Designing a minibinder for a head-to-tail stopper: one substitution at a time

The target is a head-to-tail stopper, a phage protein found where the capsid meets the tail. The site is chemically mixed. One target helix alternates arginines (R5, R7, R14) with small or greasy residues (V8, A10, G11, V12, A15) and carries an acid, E18. Beside it are strands with aromatic Y53, Y55 and W60 and charged E58, K59 and R67, then a loop running from Q106 to M115. A binder has to satisfy the charges without giving up nonpolar contact. Ours is a minibinder of 94 residues, built mainly from three helices.

Every structure and every outcome here is computed, not measured, and would need experiments to confirm.

Target sequence: MSDQRSRVLAGVTRALAEVGEDLTVSRTVTTPNPSNPTLPGVTETTVHSCRGYVYPLEKWDPSTMTRNTVTMVIMDTKSFDPPFVPERGDVVTDGRGREYRLLDRQNPRLLGDDMAFIHPTGAA

Starting binder sequence: SEVDELREELEDMFELVDEENGNRDAFPIFPLLFIFFKAIRKQADDDDREEIDRRMRELKRERSRAEDDDEVNRVIKKMRRYIKYYMKRLLRRQ

Modelled complex:
Amino acid sequence: MSDQRSRVLAGVTRALAEVGEDLTVSRTVTTPNPSNPTLPGVTETTVHSCRGYVYPLEKWDPSTMTRNTVTMVIMDTKSFDPPFVPERGDVVTDGRGREYRLLDRQNPRLLGDDMAFIHPTGAA
Amino acid sequence: SEVDELREELEDMFELVDEENGNRDAFPIFPLLFIFFKAIRKQADDDDREEIDRRMRELKRERSRAEDDDEVNRVIKKMRRYIKYYMKRLLRRQ
Repeated sequence: MSDQRSRVLAGVTRALAEVGEDLTVSRTVTTPNPSNPTLPGVTETTVHSCRGYVYPLEKWDPSTMTRNTVTMVIMDTKSFDPPFVPERGDVVTDGRGREYRLLDRQNPRLLGDDMAFIHPTGAA
Repeated sequence: SEVDELREELEDMFELVDEENGNRDAFPIFPLLFIFFKAIRKQADDDDREEIDRRMRELKRERSRAEDDDEVNRVIKKMRRYIKYYMKRLLRRQ
């Protein structure tokens, strides 16, 4: 990774330290009972802290010719504790306890590396 | 200094974005630039903060109305010009 990409990553960290907030990201996985799938499975939830920023974005949708407001989450890739890469379906919780379910990622990539984790969100 | 580090980080980001310019829509760069602009705002004096707030509202509105990649790119170029302008003002005040 070039020094330039490292500086961009450091800049994202600096910017989110200044203007972001502490977030948590949780992932819930239910493992079916292998002996009897009709029985309740085992549910595990993992939780990771990170630094990020939640903001509304109004976007034009050309397929429906409408403007939609989507809540976006931008997260510092280097701020996760424990280390973690968010995915569609994960739930972000902000400092006020509001929950946002991540949709497909829209990460800015420079020379093959993600500079930030960015997701539109829907109802948790 | 924090201002000098922010300037270097921004310059590197702009250079890398320019190198990737042929990668047409790989760049949801607007949110990334937006948090950098907010970081500049936090370091600015009261008059510049007020101006930046007006610029940010303008840019968000223009981004919302953009219907194709060309319009998005024009908004991004405008945002980059504002970021450079206020970054220079921060540097001169040091």

Problem: F36 is on binder helix 2, facing the target helix. Is the F36I variant going to bind the target worse?

Solution: Yes, worse, by prediction, so the starting design remains the best design so far. F36 rests against target G11 and V12, while I36 makes no steady contact with the target. A likely reason is size: isoleucine is smaller than phenylalanine and lacks its flat ring.

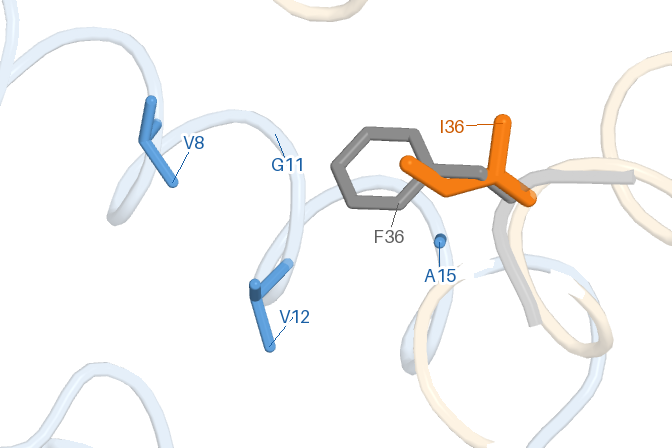
F36I on the binder, with the old side chain in gray, the new one in orange and target residues V8, G11, V12 and A15 in blue. The close-ups each come from a single predicted structure, whose polar contacts are dashed; the discussion ignores those that don't recur across predictions.

Problem: E67 is in a binder loop near the target's strands. If we swap in the E67R variant, does the binder hold onto the target any differently?

Solution: Not really; predicted binding is about the same, and the starting design is kept. E67 comes only marginally near target W60, whereas R67 lies against it. The longer arginine finds more to touch, but this extra contact at the rim probably adds little.

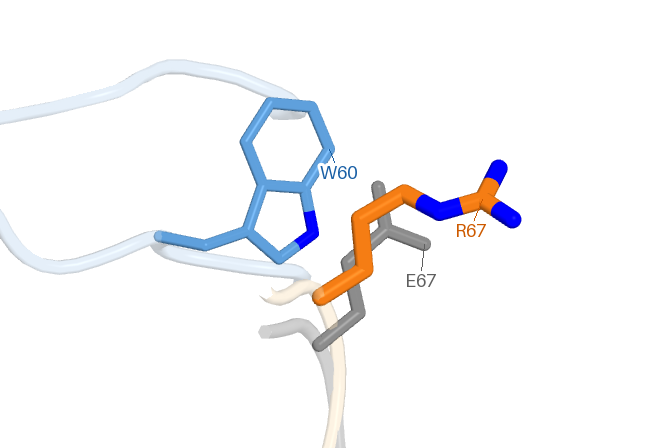
E67R on the binder, drawn with target W60.

Problem: E9 and D12 are acids on binder helix 1. Could you kindly advise whether E9M with D12L weakens or strengthens the binder's grip on the target?

Solution: The pair weakens it, according to the prediction, and is not carried forward. E9 forms a salt bridge with target R14, and D12 forms one with target R7. M9 keeps only the contact with G11, and L12 touches Q4 and V8. The probable cost is two lost charge pairings, though the pair can't show which matters more.

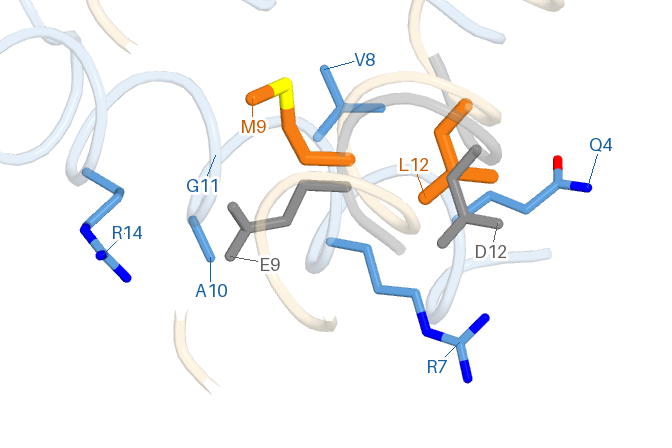
E9M and D12L on the binder, drawn with target Q4, R7, V8, A10, G11 and R14.

Problem: P28 sits on binder helix 2, next to the target's loop. Would you expect P28F to destabilise the binder–target complex?

Solution: No, the complex is predicted to be much more stable, and this candidate becomes the best design so far. P28 touches only target P108; F28 reaches Q106, P108 and I118. The larger aromatic side chain plausibly covers more of this patch. Some contacts elsewhere shift too, with binder F30 now meeting Y55.

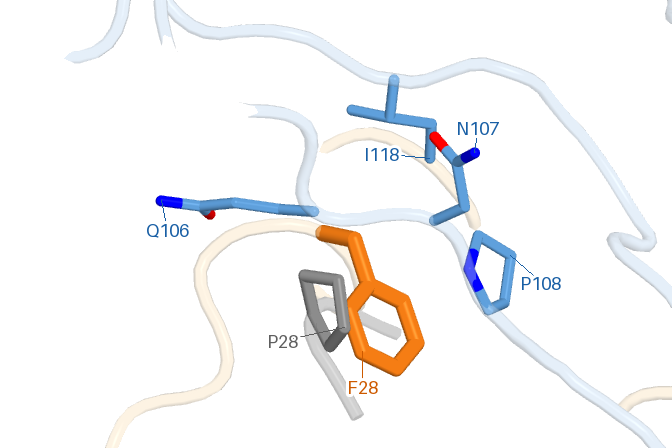
P28F on the binder, drawn with target Q106, N107, P108 and I118.

Problem: Building on P28F, we turn to helix 1 and change two acids together. Might the E5F, E15Q variant be expected to bind the target more poorly?

Solution: Yes, far poorer binding is predicted, so the P28F design stays in front. E5 has a salt bridge with target R14; F5 still lies against R14 and gains a hydrogen bond through its own backbone, but has no charge to offer. E15 hydrogen-bonds to target Q4, a bond Q15 loses. Losing acidic partners may explain the drop, but the two substitutions can't be separated.

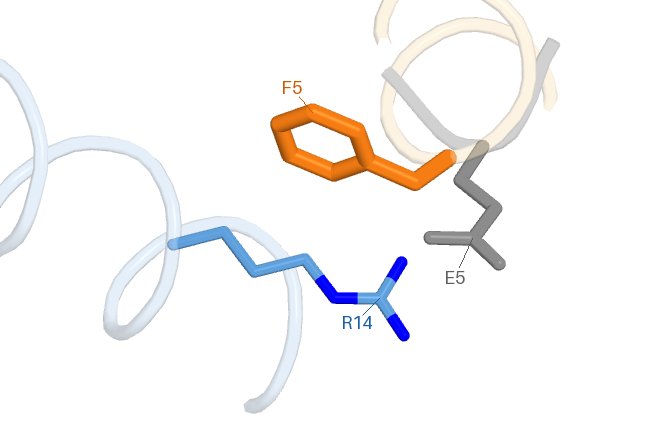
E5F on the binder, drawn with target R14.

Problem: M13 is on binder helix 1, over the target helix. Is M13Y deleterious to binding of the target?

Solution: Yes, strongly so in the prediction, and the P28F design is retained. Both M13 and Y13 touch target V8, so the direct contacts don't explain the fall. Tyrosine is bulkier and more rigid than methionine, and may fit less well here.

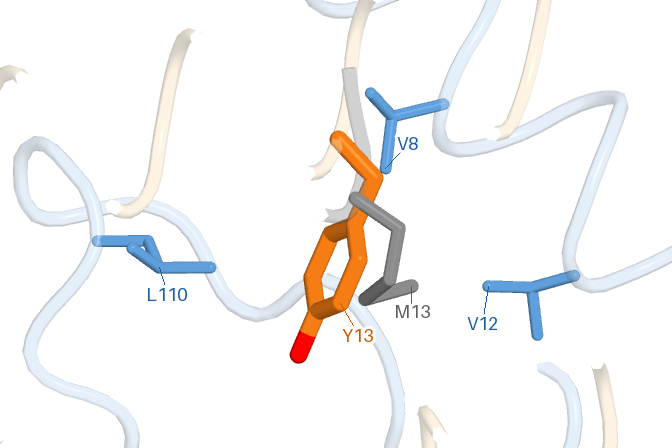
M13Y on the binder, drawn with target V8, V12 and L110.

Problem: R65 is on binder helix 3, close to an arginine of the target. Is the R65D variant going to bind the target worse?

Solution: Yes, much worse, by prediction, and it is set aside. R65 is only loosely near target R67, and D65 forms a salt bridge with it. Even so, binder F28 loses I118, and F30 and F34 lose Y55. A new charge pair evidently doesn't guarantee a better predicted complex, and the contacts don't show why this one falls so far.

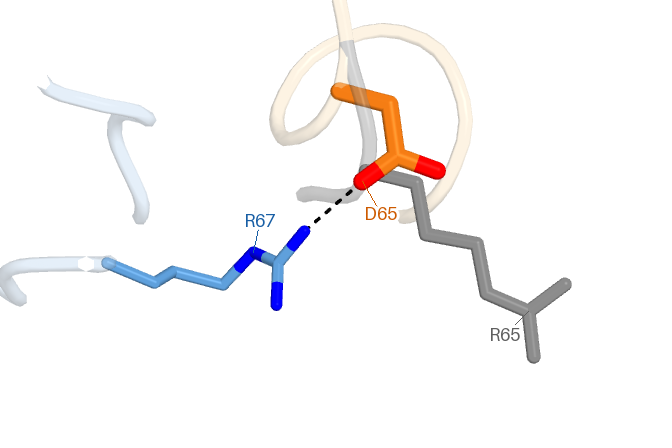
R65D on the binder, drawn with target R67.

Problem: E2 is near the start of binder helix 1. If we swap in the E2L variant, does the binder hold onto the target any differently?

Solution: Yes, it is predicted to lose hold, so the P28F design stands. E2 sits near target E18, a pairing of like charges, and L2 instead lies against target R14. Removing that repulsion sounds helpful, yet it brings no predicted gain. Contacts with Q106, I118 and I74 disappear elsewhere, with no clear link to position 2.

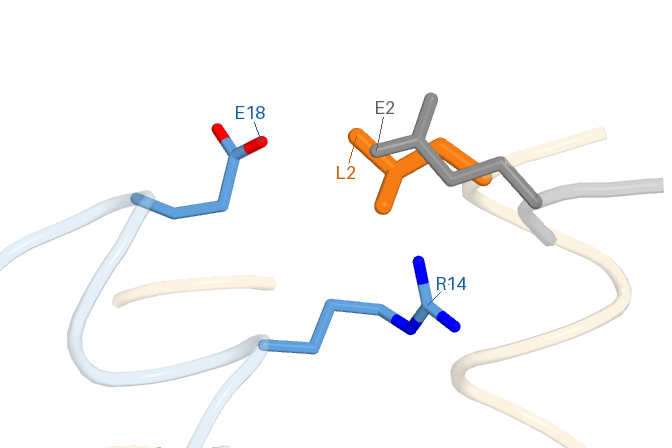
E2L on the binder, drawn with target R14 and E18.

Problem: F27 is on binder helix 2, just before F28. Could you kindly advise whether F27H weakens or strengthens the binder's grip on the target?

Solution: It weakens it greatly, in the prediction, and is not kept. F27 lies against target K59 and Q106, while H27 has no steady contact. Histidine is also more polar than phenylalanine, which may suit this spot poorly.

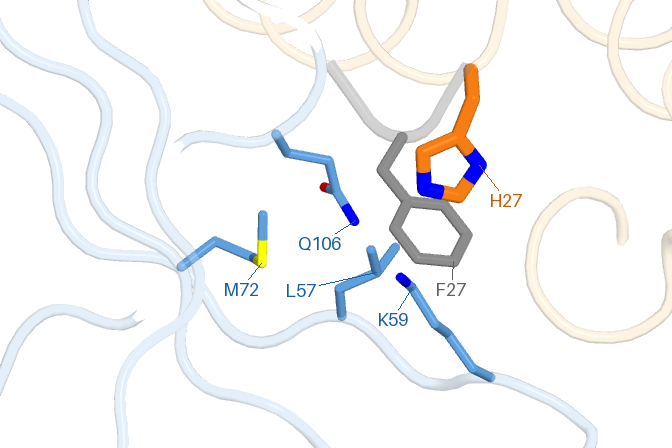
F27H on the binder, drawn with target L57, K59, M72 and Q106.

Problem: Back in the binder loop, E67 now lies against target W60. Would you expect E67K to destabilise the binder–target complex?

Solution: Yes, the complex is predicted to be less stable, and the P28F design remains the reference. K67 still touches W60, and binder K42 even gains a salt bridge with target E18. The contacts don't explain the loss. Positive charge alone is a doubtful culprit, since arginine at this position came out level on the starting design.

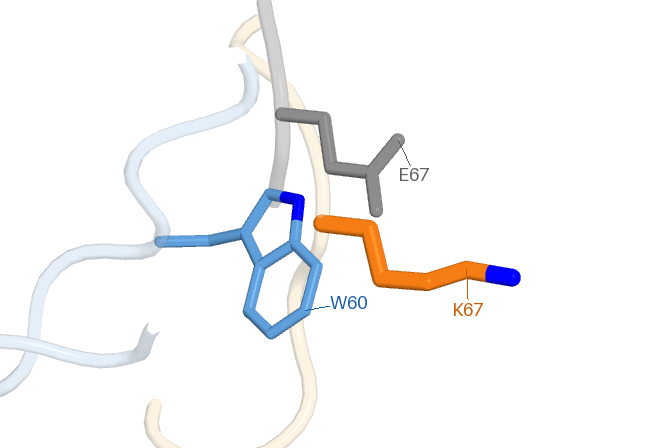
E67K on the binder, drawn with target W60.

Problem: Q43 is on binder helix 2 and E67 in the loop. Might the Q43N, E67Q variant be expected to bind the target more poorly?

Solution: Yes, far more poorly, by prediction, and it is dropped. N43 gains a hydrogen bond to target E18, which Q43 only approaches, and Q67 keeps the contact with W60. Nothing visible at either position accounts for the decline, and the pair doesn't reveal which substitution causes it.

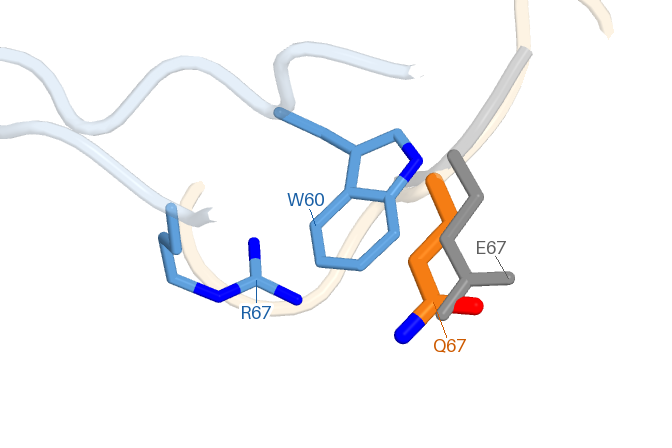
E67Q on the binder, drawn with target W60 and R67.

Problem: F30 is on binder helix 2 and S64 on helix 3. Is the F30W, S64E pair deleterious to binding of the target?

Solution: Yes, severely, in the prediction, so the P28F design continues. F30 lies against target Y55, and W30 has no steady contact. S64 hydrogen-bonds to target E58 and, through its backbone, to target R67; E64 loses both bonds and places an acid beside E58. Repulsion between the acids is a plausible contributor, but the shares of blame are unknown.

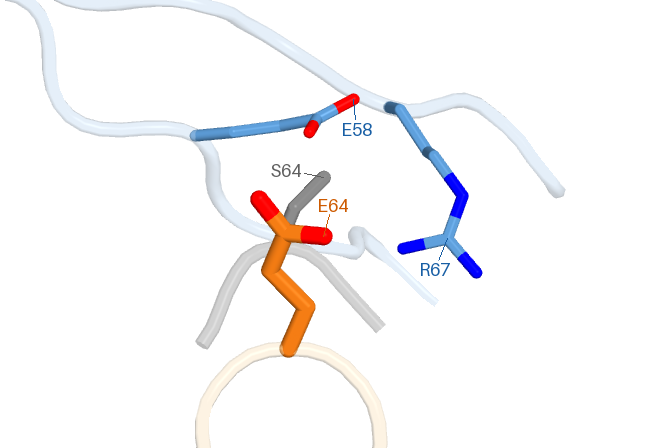
S64E on the binder, drawn with target E58 and R67.

Problem: Two aromatics on binder helix 2 change together. Is the F27V, F30Y variant going to bind the target worse?

Solution: No, better, by prediction, and it becomes the best design so far, carrying P28F as well. V27 gives up F27's contacts with target K59 and Q106, and Y30 trades Y55 for a marginal approach to L57. Binder L16, meanwhile, gains Q4, R5 and L111. Perhaps the smaller but still nonpolar valine fits better, though the contacts don't prove it and the pair can't be split.

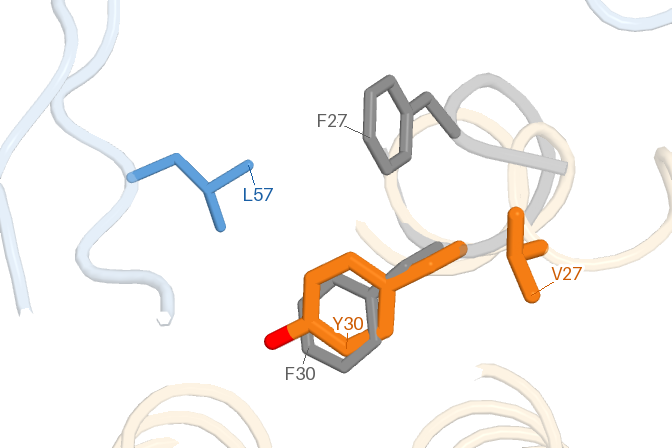
F27V and F30Y, with the old binder laid onto the new pose and target L57 drawn.

Problem: On this new background, S64 of helix 3 is tested alone. If we swap in the S64D variant, does the binder hold onto the target any differently?

Solution: Yes, it is predicted to lose hold, and S64 stays. D64 still touches target E58, hydrogen-bonds to its backbone, and keeps its own backbone hydrogen bond to target R67. What it adds is a negative charge next to E58, and that repulsion is the likely cost.

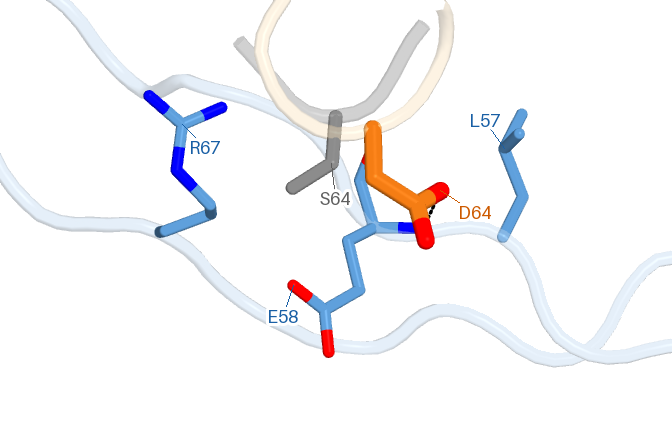
S64D on the binder, drawn with target L57, E58 and R67.

Problem: L6 is on binder helix 1 and has no steady contact with the target. Could you kindly advise whether L6F weakens or strengthens the binder's grip?

Solution: Neither; the predicted grip is essentially unchanged, so L6 is kept. F6 reaches target R14, but binder E5 no longer lies against that same arginine. One contact may simply replace the other.

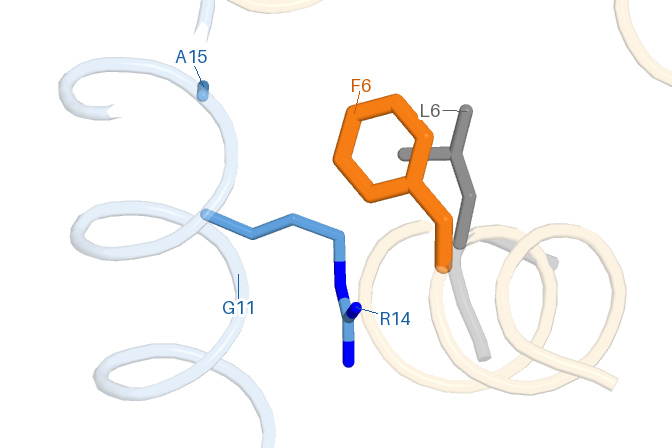
L6F on the binder, drawn with target G11, R14 and A15.

Problem: L32 and K38 are both on binder helix 2. Would you expect L32F with K38E to destabilise the binder–target complex?

Solution: Yes, the complex is predicted to be far less stable, and neither substitution is adopted. L32 touches target P108; the larger F32 also reaches V12, I74, M115 and A116. K38 lies against V19 and Y53, but E38 keeps only V19. The lost contact and reversed charge at position 38 may outweigh the gains at 32, though the pair leaves this open.

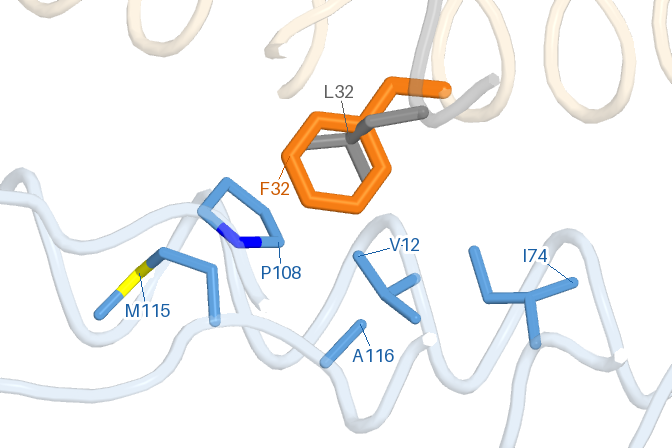
L32F on the binder, drawn with target V12, I74, P108, M115 and A116.

Problem: D25 is in the binder loop between helices 1 and 2. Might the D25N variant be expected to bind the target more poorly?

Solution: No; predicted binding is similar, and D25 is retained. D25 has no steady contact, while N25 hydrogen-bonds to the backbone of target R109. One such bond is probably too small a gain to show.

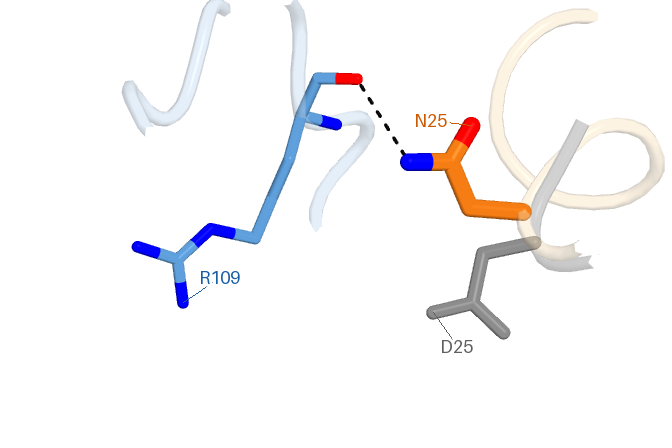
D25N on the binder, drawn with target R109.

Problem: E67R returns, now on the background with F28, V27 and Y30. Is it deleterious to binding of the target?

Solution: No, it is predicted to be neutral, as it was on the starting design, and E67 stays. Here E67 touches target W60 and forms a salt bridge with target R67. The binder's R67 keeps W60 but loses the salt bridge, so that bridge probably contributes little overall.

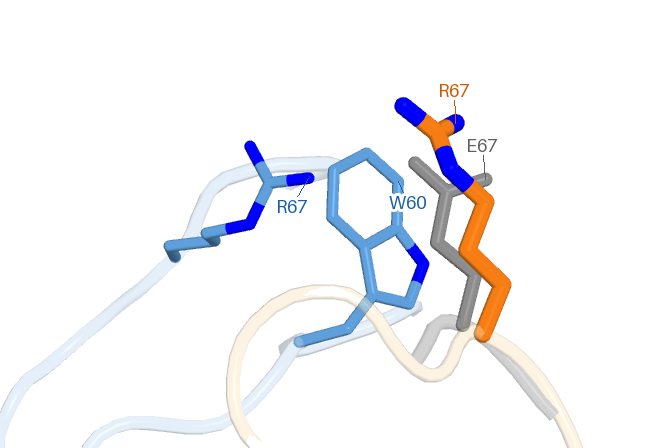
E67R on the binder, drawn with target W60 and R67.

The overall best design therefore combines P28F, F27V and F30Y, and is predicted to bind far better than the starting design.

Final binder sequence: SEVDELREELEDMFELVDEENGNRDAVFIYPLLFIFFKAIRKQADDDDREEIDRRMRELKRERSRAEDDDEVNRVIKKMRRYIKYYMKRLLRRQ

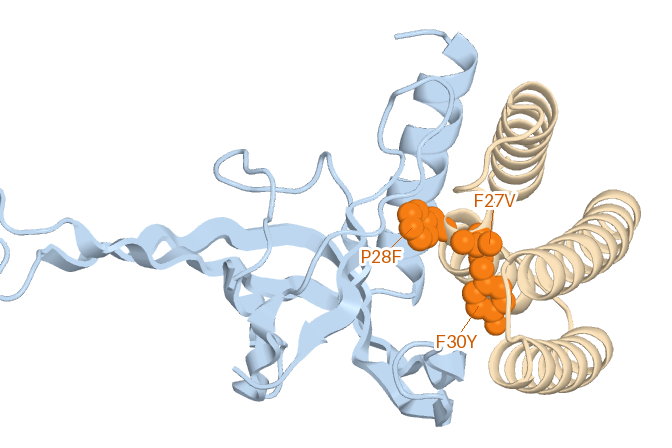
The whole final complex, with the target in pale blue, the binder in pale orange and the side chains that differ from the start as orange spheres.

What does this target want from a binder? The predictions favor acids on helix 1 facing the target's arginines: E5 and E9 toward R14, D12 toward R7. Replacing them with nonpolar residues goes badly, although always in pairs. M13 is better left as a flexible methionine than made a tyrosine.

On helix 2, the clearest lesson is a large aromatic at position 28, against Q106, N107 and P108. Phenylalanine also suits position 36, over G11 and V12, better than isoleucine. Valine at 27 and tyrosine at 30 are favored together, while histidine at 27 is not; tryptophan at 30 fails only alongside S64E. L32 and K38 are best kept, with the doubt that they were changed together.

On helix 3, position 64 wants a small, uncharged side chain such as serine, because an acid there faces E58. R65 should not become aspartate, even for a salt bridge. At position 67, glutamate and arginine are predicted to be interchangeable, lysine is worse, and glutamine is doubtful.

Above all, avoid counting contacts one by one: several candidates gain a hydrogen bond or salt bridge and are still predicted to bind worse.